# Exploring a minibinder's interface with a DUF4286 protein

An arginine projected from a beta strand of the target, a DUF4286 domain-containing protein from the Bacteroidota/Chlorobiota group, placing a positive charge among largely nonpolar neighbours. A 94-residue minibinder paired one of its own strands with that strand and laid a helix alongside. Every structure and every effect on binding here was a computational prediction, not a measurement.

Target sequence: MKIIYNVTVSIDHDVQAEWLTWMKVDHIPAVLATGCFLEAKLSKILAEESGGLAYSIQYLCQDADTLEMYQEKHAPELQNIHHAKYLGKYAAFRTILRVEEVFKK

Starting binder: GPLTIEEVEERMEEVIERMREVLEEYGVTDARISIAESYSEENGRVVKYSAVIDFVPPEGMSAEEYARMQERLLALLQRLLALMLRLQELLRRR

Predicted structure:
């Protein structure tokens, strides 16, 4: 079954524009370049704000074994790059969802 | 009155505990909450904070339950970031 790896980031307003550009141009492409994900969706979360702007990045993975390999072999480096660049400017939650069913019109 | 460093730290701990309570309420048993702290080498005195919450929703959670949990966690996450930014500002002025 396919897996969604979701990362939700609250990012400081002062760096949001720079962070968003870096996410689009550098970070998300680097995650995809690992070959572990089929696609990524970056969404702005439309919600009341406190502390920062919020975004969701949903990475679609073929199966749980591939995600486990990503978490073991690639995630530490990629997460450390984001962390080193934005320490003090973000808070995040990361969750794993199993795709149970896809409904199409 | 203006909040002290200690009062901001206390409120941060309260928000983190509230996050644990929300996760537990929705049946998440294995969440990891990580708080990273660092001093800037450039000025030697600034403590920087970031927080990451890793979790897996339990099987059988309805889409409505998941959306509600996410909404509550996002609100708490944004409050936590606001407090972390405030603390960093107070520590910088000290």
């Amino acid at each position: 079954m396919k897996i969604i790896y979701n990362v939700t980031v609250s990012i400081d307003h002062d760096v949001q524009a720079e962070w968003l550009t870096w996410m689009k141009v550098d970070h998300i492409p680097a995650v995809l370049a690992t070959g572990c994900f089929l696609e990524a969706k970056l969404s702005k979360i439309l919600a009341e704000e406190s502390g920062g702007l919020a975004y969701s990045i949903q990475y679609l993975c073929q199966d749980a074994d591939t995600l486990e390999m990503y978490q073991e072999k690639h995630a530490p480096e990629l997460q450390n790059i984001h962390h080193a660049k934005y320490l003090g400017k973000y808070a995040a939650f990361r969750t794993i969802l199993r795709v149970e069913e896809v409904f199409k019109k | 009155g203006p909040l002290t460093i200690e009062e901001v730290e206390e409120r941060m701990e309260e928000v983190i505990e509230r996050m644990r309570e929300v996760l537990e309420e929705y049946g998440v048993t294995d969440a990891r909450i990580s708080i990273a702290e660092s001093y800037s080498e450039e000025n030697g005195r600034v403590v920087k904070y970031s927080a990451v919450i890793d979790f897996v929703p339990p099987e059988g959670m309805s889409a409505e339950e998941y959306a509600r949990m996410q909404e509550r966690l996002l609100a708490l996450l944004q409050r936590l970031l606001a407090l972390m930014l405030r603390l960093q500002e107070l520590l910088r002025r000290r």

The binder's second strand followed the target from G88 past that arginine, R94, while its second helix covered target F93 and the area around S10. Each variant was compared with the incumbent, the best design so far, and a swap was carried forward only if it ranked better.

## 1. A51W

A51W ranked far worse than the starting design. Alanine and tryptophan at this strand position both made a backbone hydrogen bond to target A92. Elsewhere, binder M84 replaced Q88 in resting against target G88. The large ring may have been awkward to accommodate, though the contacts did not show why.

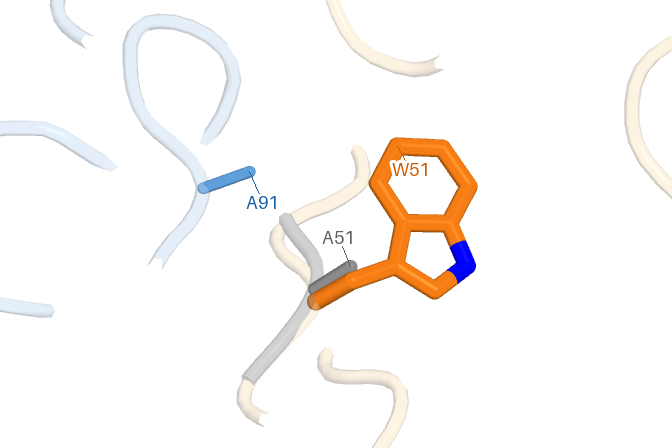
A51W beside target A91, with the old side chain gray, the new one orange and the target blue. Here and below, any dashes link polar atoms that lie close in one sampled model; the text counts only contacts that most of the models share.

## 2. D54T

The D54T variant also ranked far worse. Aspartate on the binder strand had formed a salt bridge with target R94, which neutral threonine only grazed. Binder F55 also lost its contact with target F93 and its hydrogen bond to T95. Removing the charge pair probably loosened this stretch.

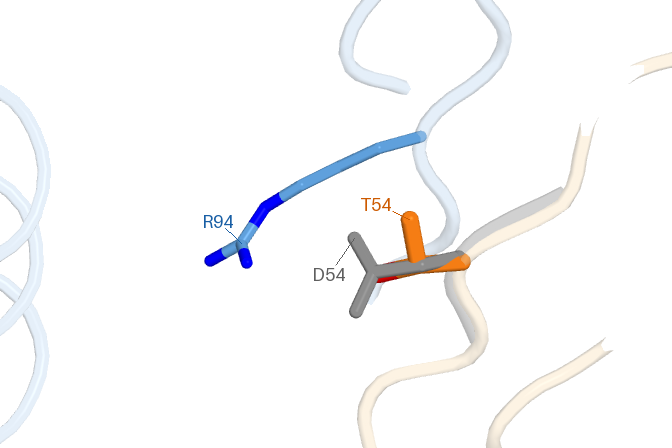
D54T next to target R94.

## 3. L81N

With L81N, the design fell far below the incumbent. This helix leucine had nestled against target S10, I11, G51 and Y90. Asparagine instead touched target A91 and hydrogen-bonded to D12, apparently too little compensation for the lost packing.

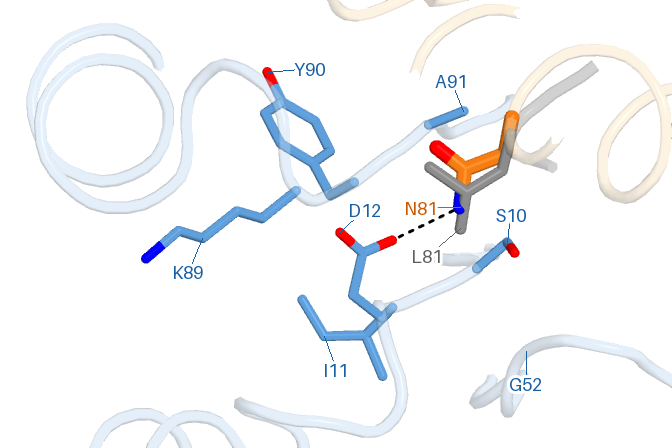
L81N among target residues including S10, D12 and A91.

## 4. D54E

D54E ranked worse. Glutamate preserved both the packing and the salt bridge with target R94, so charge alone seemed insufficient. Its extra methylene may have made the pairing geometry less favorable.

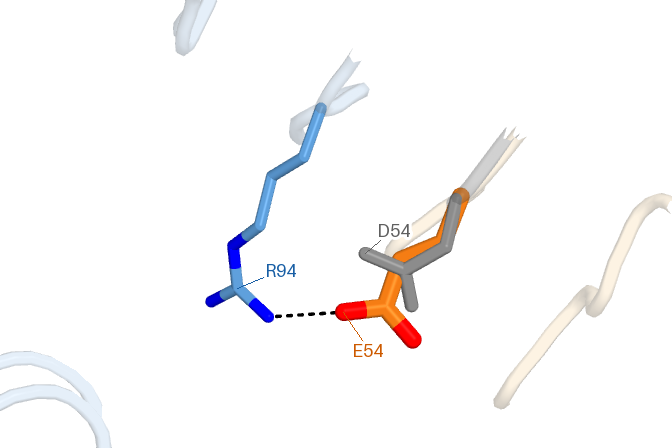
D54E alongside target R94.

## 5. Q70I

The helix swap Q70I produced a worse ranking. Glutamine had only brushed target N6 and F93, whereas isoleucine settled against the F93 ring. Such nonpolar contact is often helpful, so the decline went unexplained.

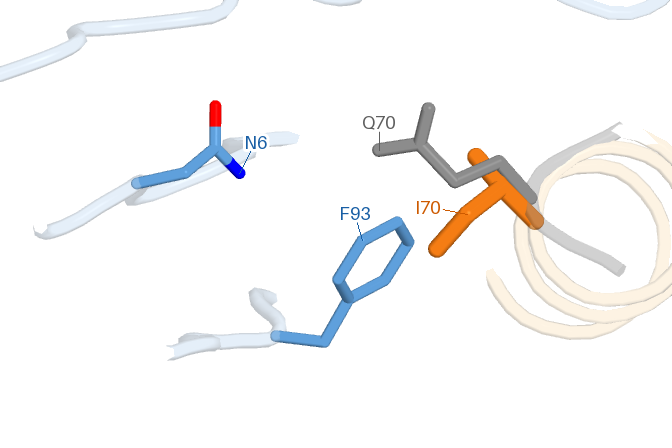
Q70I with target N6 and F93.

## 6. Q88F

Q88F ranked far below the incumbent. Glutamine, late in the helix, had rested on target G88 and hydrogen-bonded to its backbone. A phenylalanine side chain cannot make that bond, a plausible cost, but the variant could not be placed reliably enough to check.

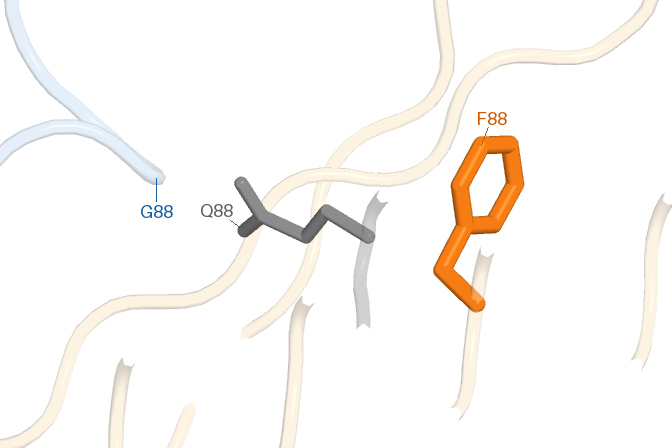
Q88F near target G88.

## 7. L73F

The ranking was far worse after L73F. Leucine on the helix had scarcely reached target F93, and phenylalanine made fuller contact. Aromatic rings often pair well, and nothing in the contacts accounted for the drop.

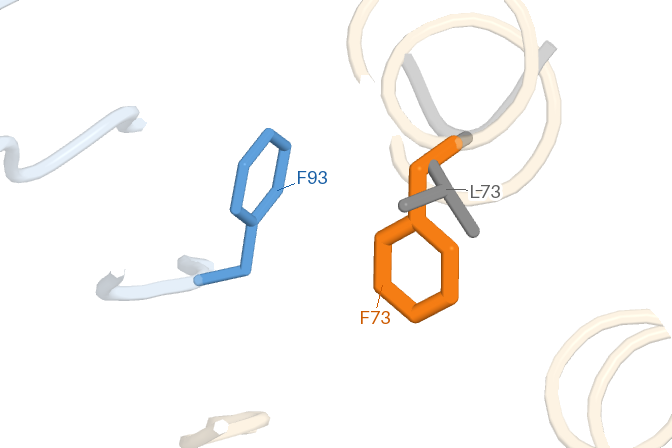
L73F beside target F93.

## 8. L81F

L81F came out worse. The ring kept leucine's contacts with target S10, I11 and Y90 and added D12, K89 and A91, but gave up G51. Binder L77 also lost target S10, suggesting that the broader footprint disturbed the local fit.

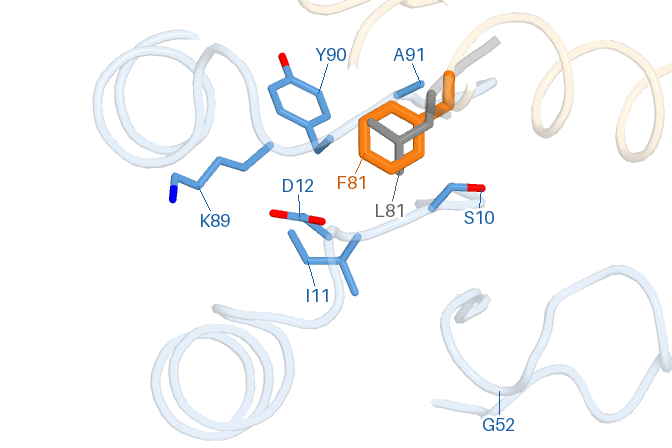
L81F amid target residues including S10, D12 and Y90.

## 9. A51L

A51L ranked worse than the incumbent. The backbone bond to target A92 survived, and binder A36, V52 and L81 gained contacts with target H83, A92 and K89, respectively. Those gains did not explain the result, but together with A51W it suggested a preference for a small residue.

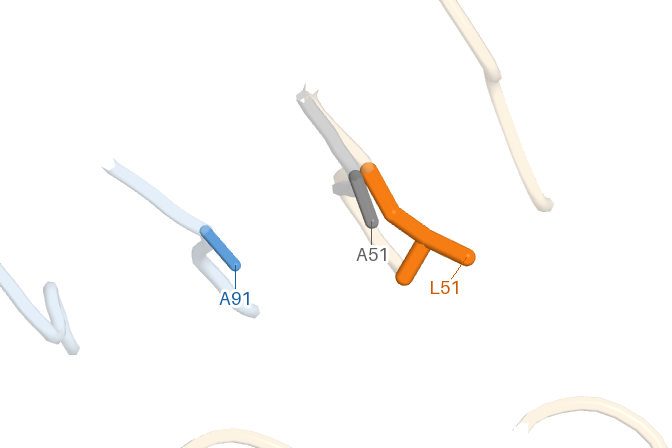
A51L next to target A91.

## 10. D54Y

A far worse ranking followed D54Y. Tyrosine lay against target I96, abandoning aspartate's salt bridge with R94. As with threonine, leaving the arginine without its acidic partner was the likely cost.

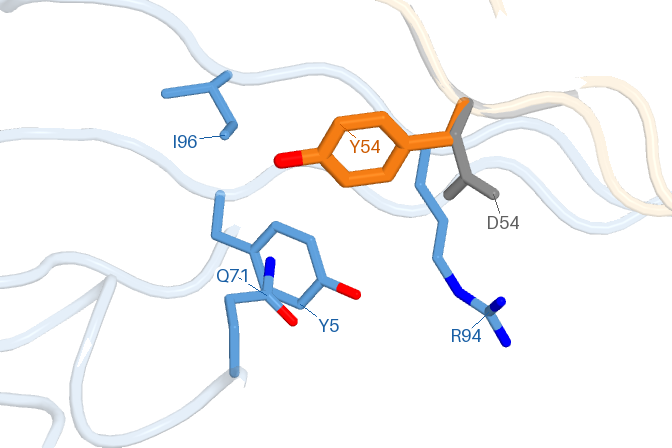
D54Y with target Y5, Q71, R94 and I96.

## 11. L81W

L81W ranked far worse. No dependable arrangement of the complex emerged, so the new contacts were unknown. Tryptophan may simply have been too big for the space leucine filled between target S10, G51 and Y90.

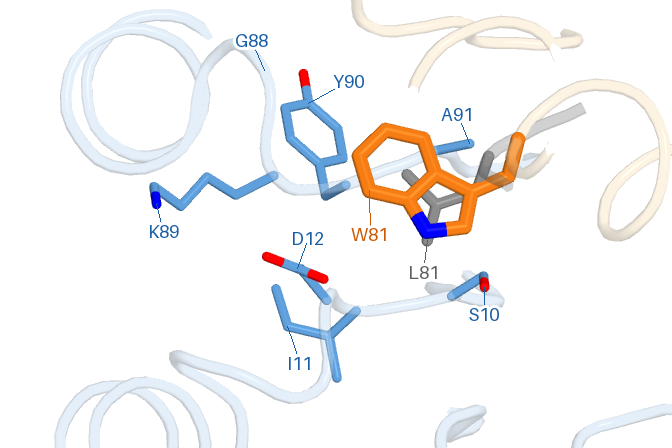
L81W near target residues including S10, I11 and Y90.

## 12. K48L

The strand swap K48L ranked worse. Leucine retained lysine's contact with target L87 and added G88. Farther along, target T95 exchanged its hydrogen bond to binder F55's backbone for one to binder Y66, hinting at an unhelpful shift along the strand.

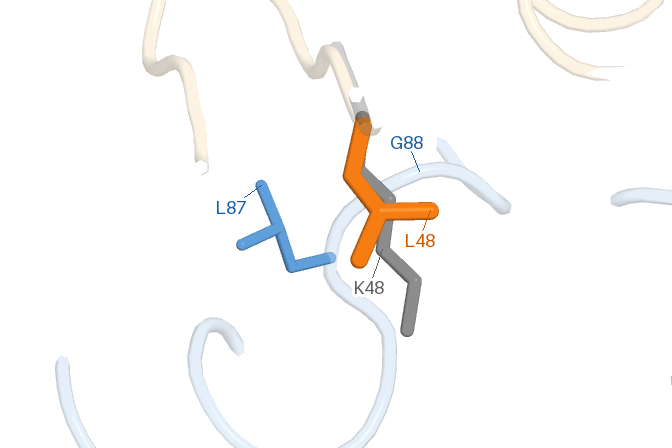
K48L beside target L87 and G88.

## 13. V52W

V52W landed far below the incumbent. Valine on the strand had sat against target Y90 and R94. Tryptophan kept R94 but traded Y90 for H83 and A92, while binder L77 lost target F93. Bulk on the strand may thus have unsettled the helix too.

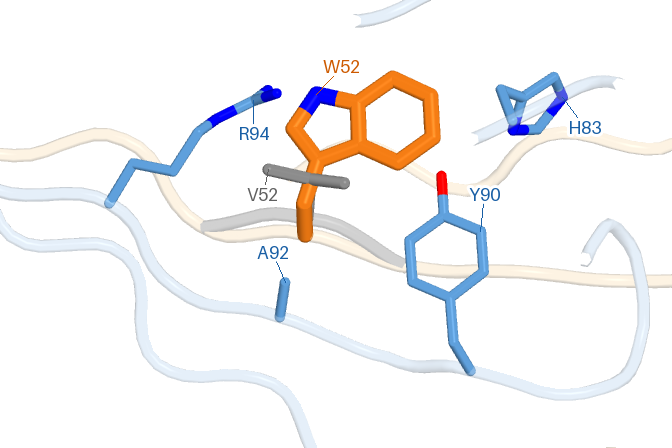
V52W among target H83, Y90, A92 and R94.

## 14. Q78F

Q78F ranked worse. Glutamine on the helix had touched target S50 and hydrogen-bonded to the backbone of G52. Phenylalanine spread farther, reaching target S10, A47, L53 and A54, but forfeited that bond. Binder L74 also lost target I45, and binder F55 its bond to target T95. This loop seemed to favor a polar partner.

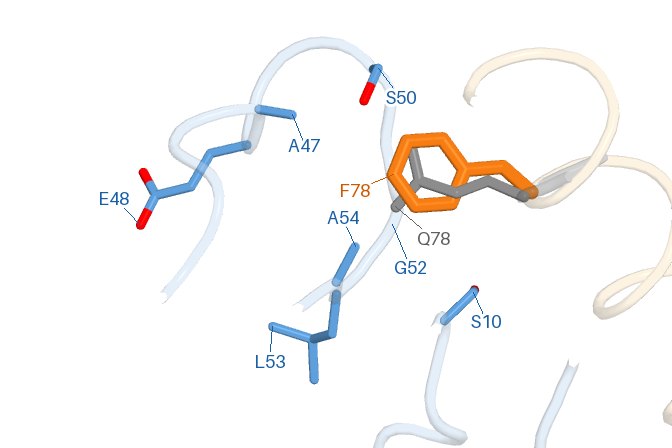
Q78F with target residues including A47, S50 and G52.

## 15. L81I

The L81I variant ranked far worse. Isoleucine held target S10 and Y90 and gained A91, but lost I11 and G51. Binder F55 and Q88 lost hydrogen bonds, and binder E71 approached the like-charged target E49. Branching closer to the backbone may have shifted the helix, despite the unchanged side-chain size.

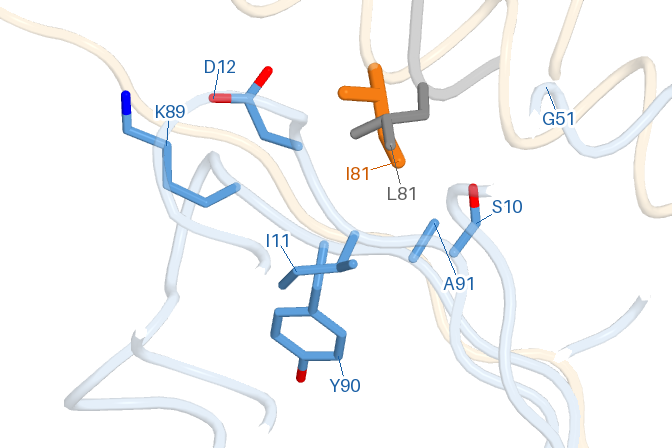
L81I among target residues including S10, I11 and G51.

## 16. L85M

With L85M, the ranking worsened. Leucine and methionine at this helix position both leaned on target D12, and the contacts offered no explanation.

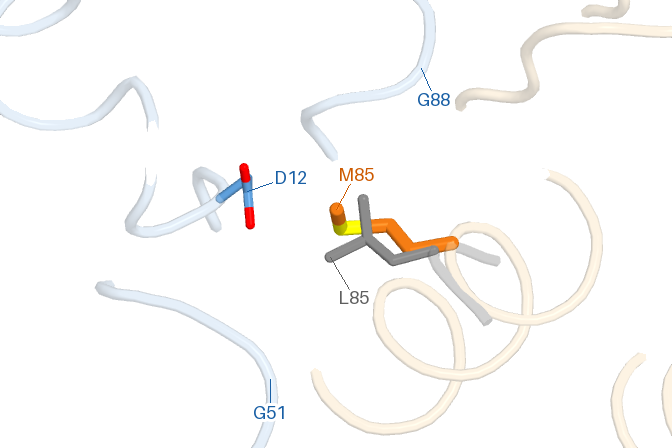
L85M near target D12, G51 and G88.

## 17. M84R

M84R ranked far worse. Methionine on the helix had lightly touched target Y90, and the variant's placement was too uncertain to interpret. A long, positive side chain near target K89 might have been unwelcome.

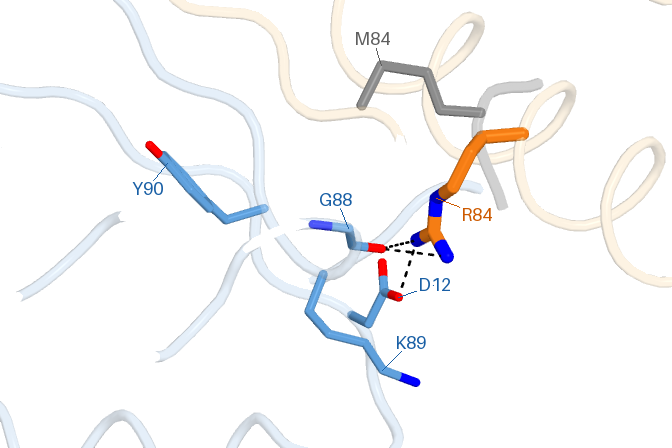
M84R with target D12, G88, K89 and Y90.

## 18. L81H

L81H ranked better and became the incumbent. Histidine preserved leucine's packing against target S10, I11, G51 and Y90 and extended it to D12 and A91. It also hydrogen-bonded to D12 and to both the backbone and side chain of S10. Binder Q78 gained bonds to the backbone of target E48 and G51, although binder L77 lost target S10.

The compact polar ring probably succeeded by filling the space while satisfying its polar rim. Asparagine had offered a hydrogen bond with little packing, and phenylalanine packing without hydrogen bonds.

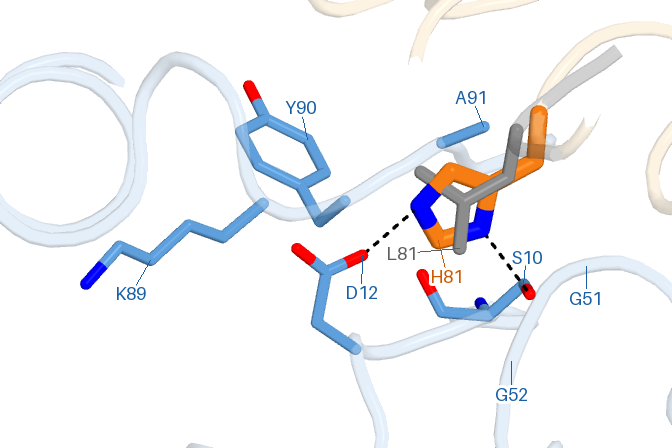
L81H amid target residues including S10, D12, G51 and Y90.

## 19. S38G

Added to the L81H design, S38G ranked better and was kept. Serine in the binder's first strand had rested against target L87, which glycine hardly reached, and binder Y49 lost its backbone bond to target G88. These losses did not explain the gain, though glycine may have let the strands settle more comfortably.

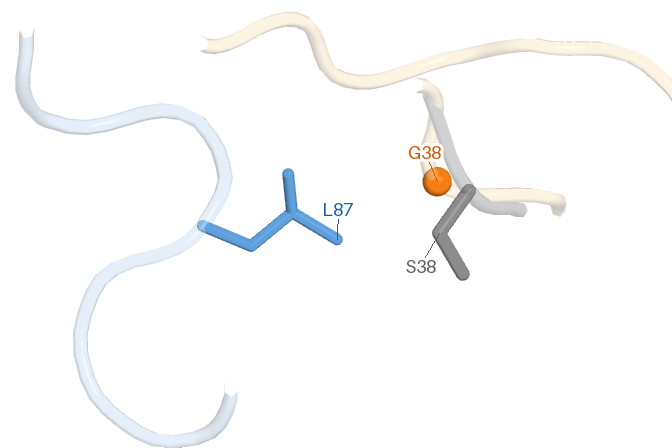
S38G beside target L87.

## The resulting design

The best design carried L81H and S38G and ranked far better than the start, with a confidently predicted interface. In this complex, binder H81 retained its hydrogen bonds to target S10 but no longer bonded to D12.

Final binder: GPLTIEEVEERMEEVIERMREVLEEYGVTDARISIAEGYSEENGRVVKYSAVIDFVPPEGMSAEEYARMQERLLALLQRLHALMLRLQELLRRR

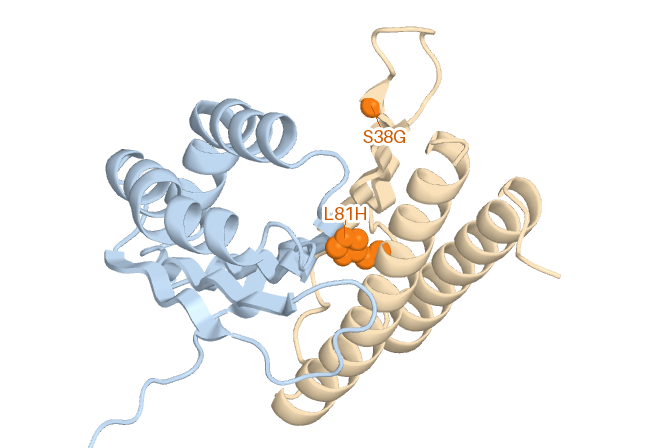
The whole final complex, with the target pale blue, the binder pale orange and side chains that differ from the start as orange spheres.

## What this target wanted from a binder

The predictions favored a binder strand whose positions 51, 53 and 55 paired with the backbone of target A92 and R94. Among the residues tried, it did best with small alanine at 51, compact valine at 52 and aspartate at 54 facing target R94. Binder I53, F55 and L77 covered target F93, and binder E59 paired with target R98, though none of these was varied.

On the helix, the predictions favored side chains that combined fit with hydrogen bonding: histidine at 81 for target S10, glutamine at 78 for the loop around target G52, and glutamine at 88 for target G88. Glycine was preferred at binder position 38, at least alongside H81.

They disfavored removing or lengthening the acid at binder position 54, adding bulk at 51, 52 or 73, placing isoleucine or tryptophan at 81, and introducing arginine at 84. Nonpolar replacements at 48, 70 and 78 also ranked worse despite touching more of the target, so extra contact alone was a poor guide to predicted binding.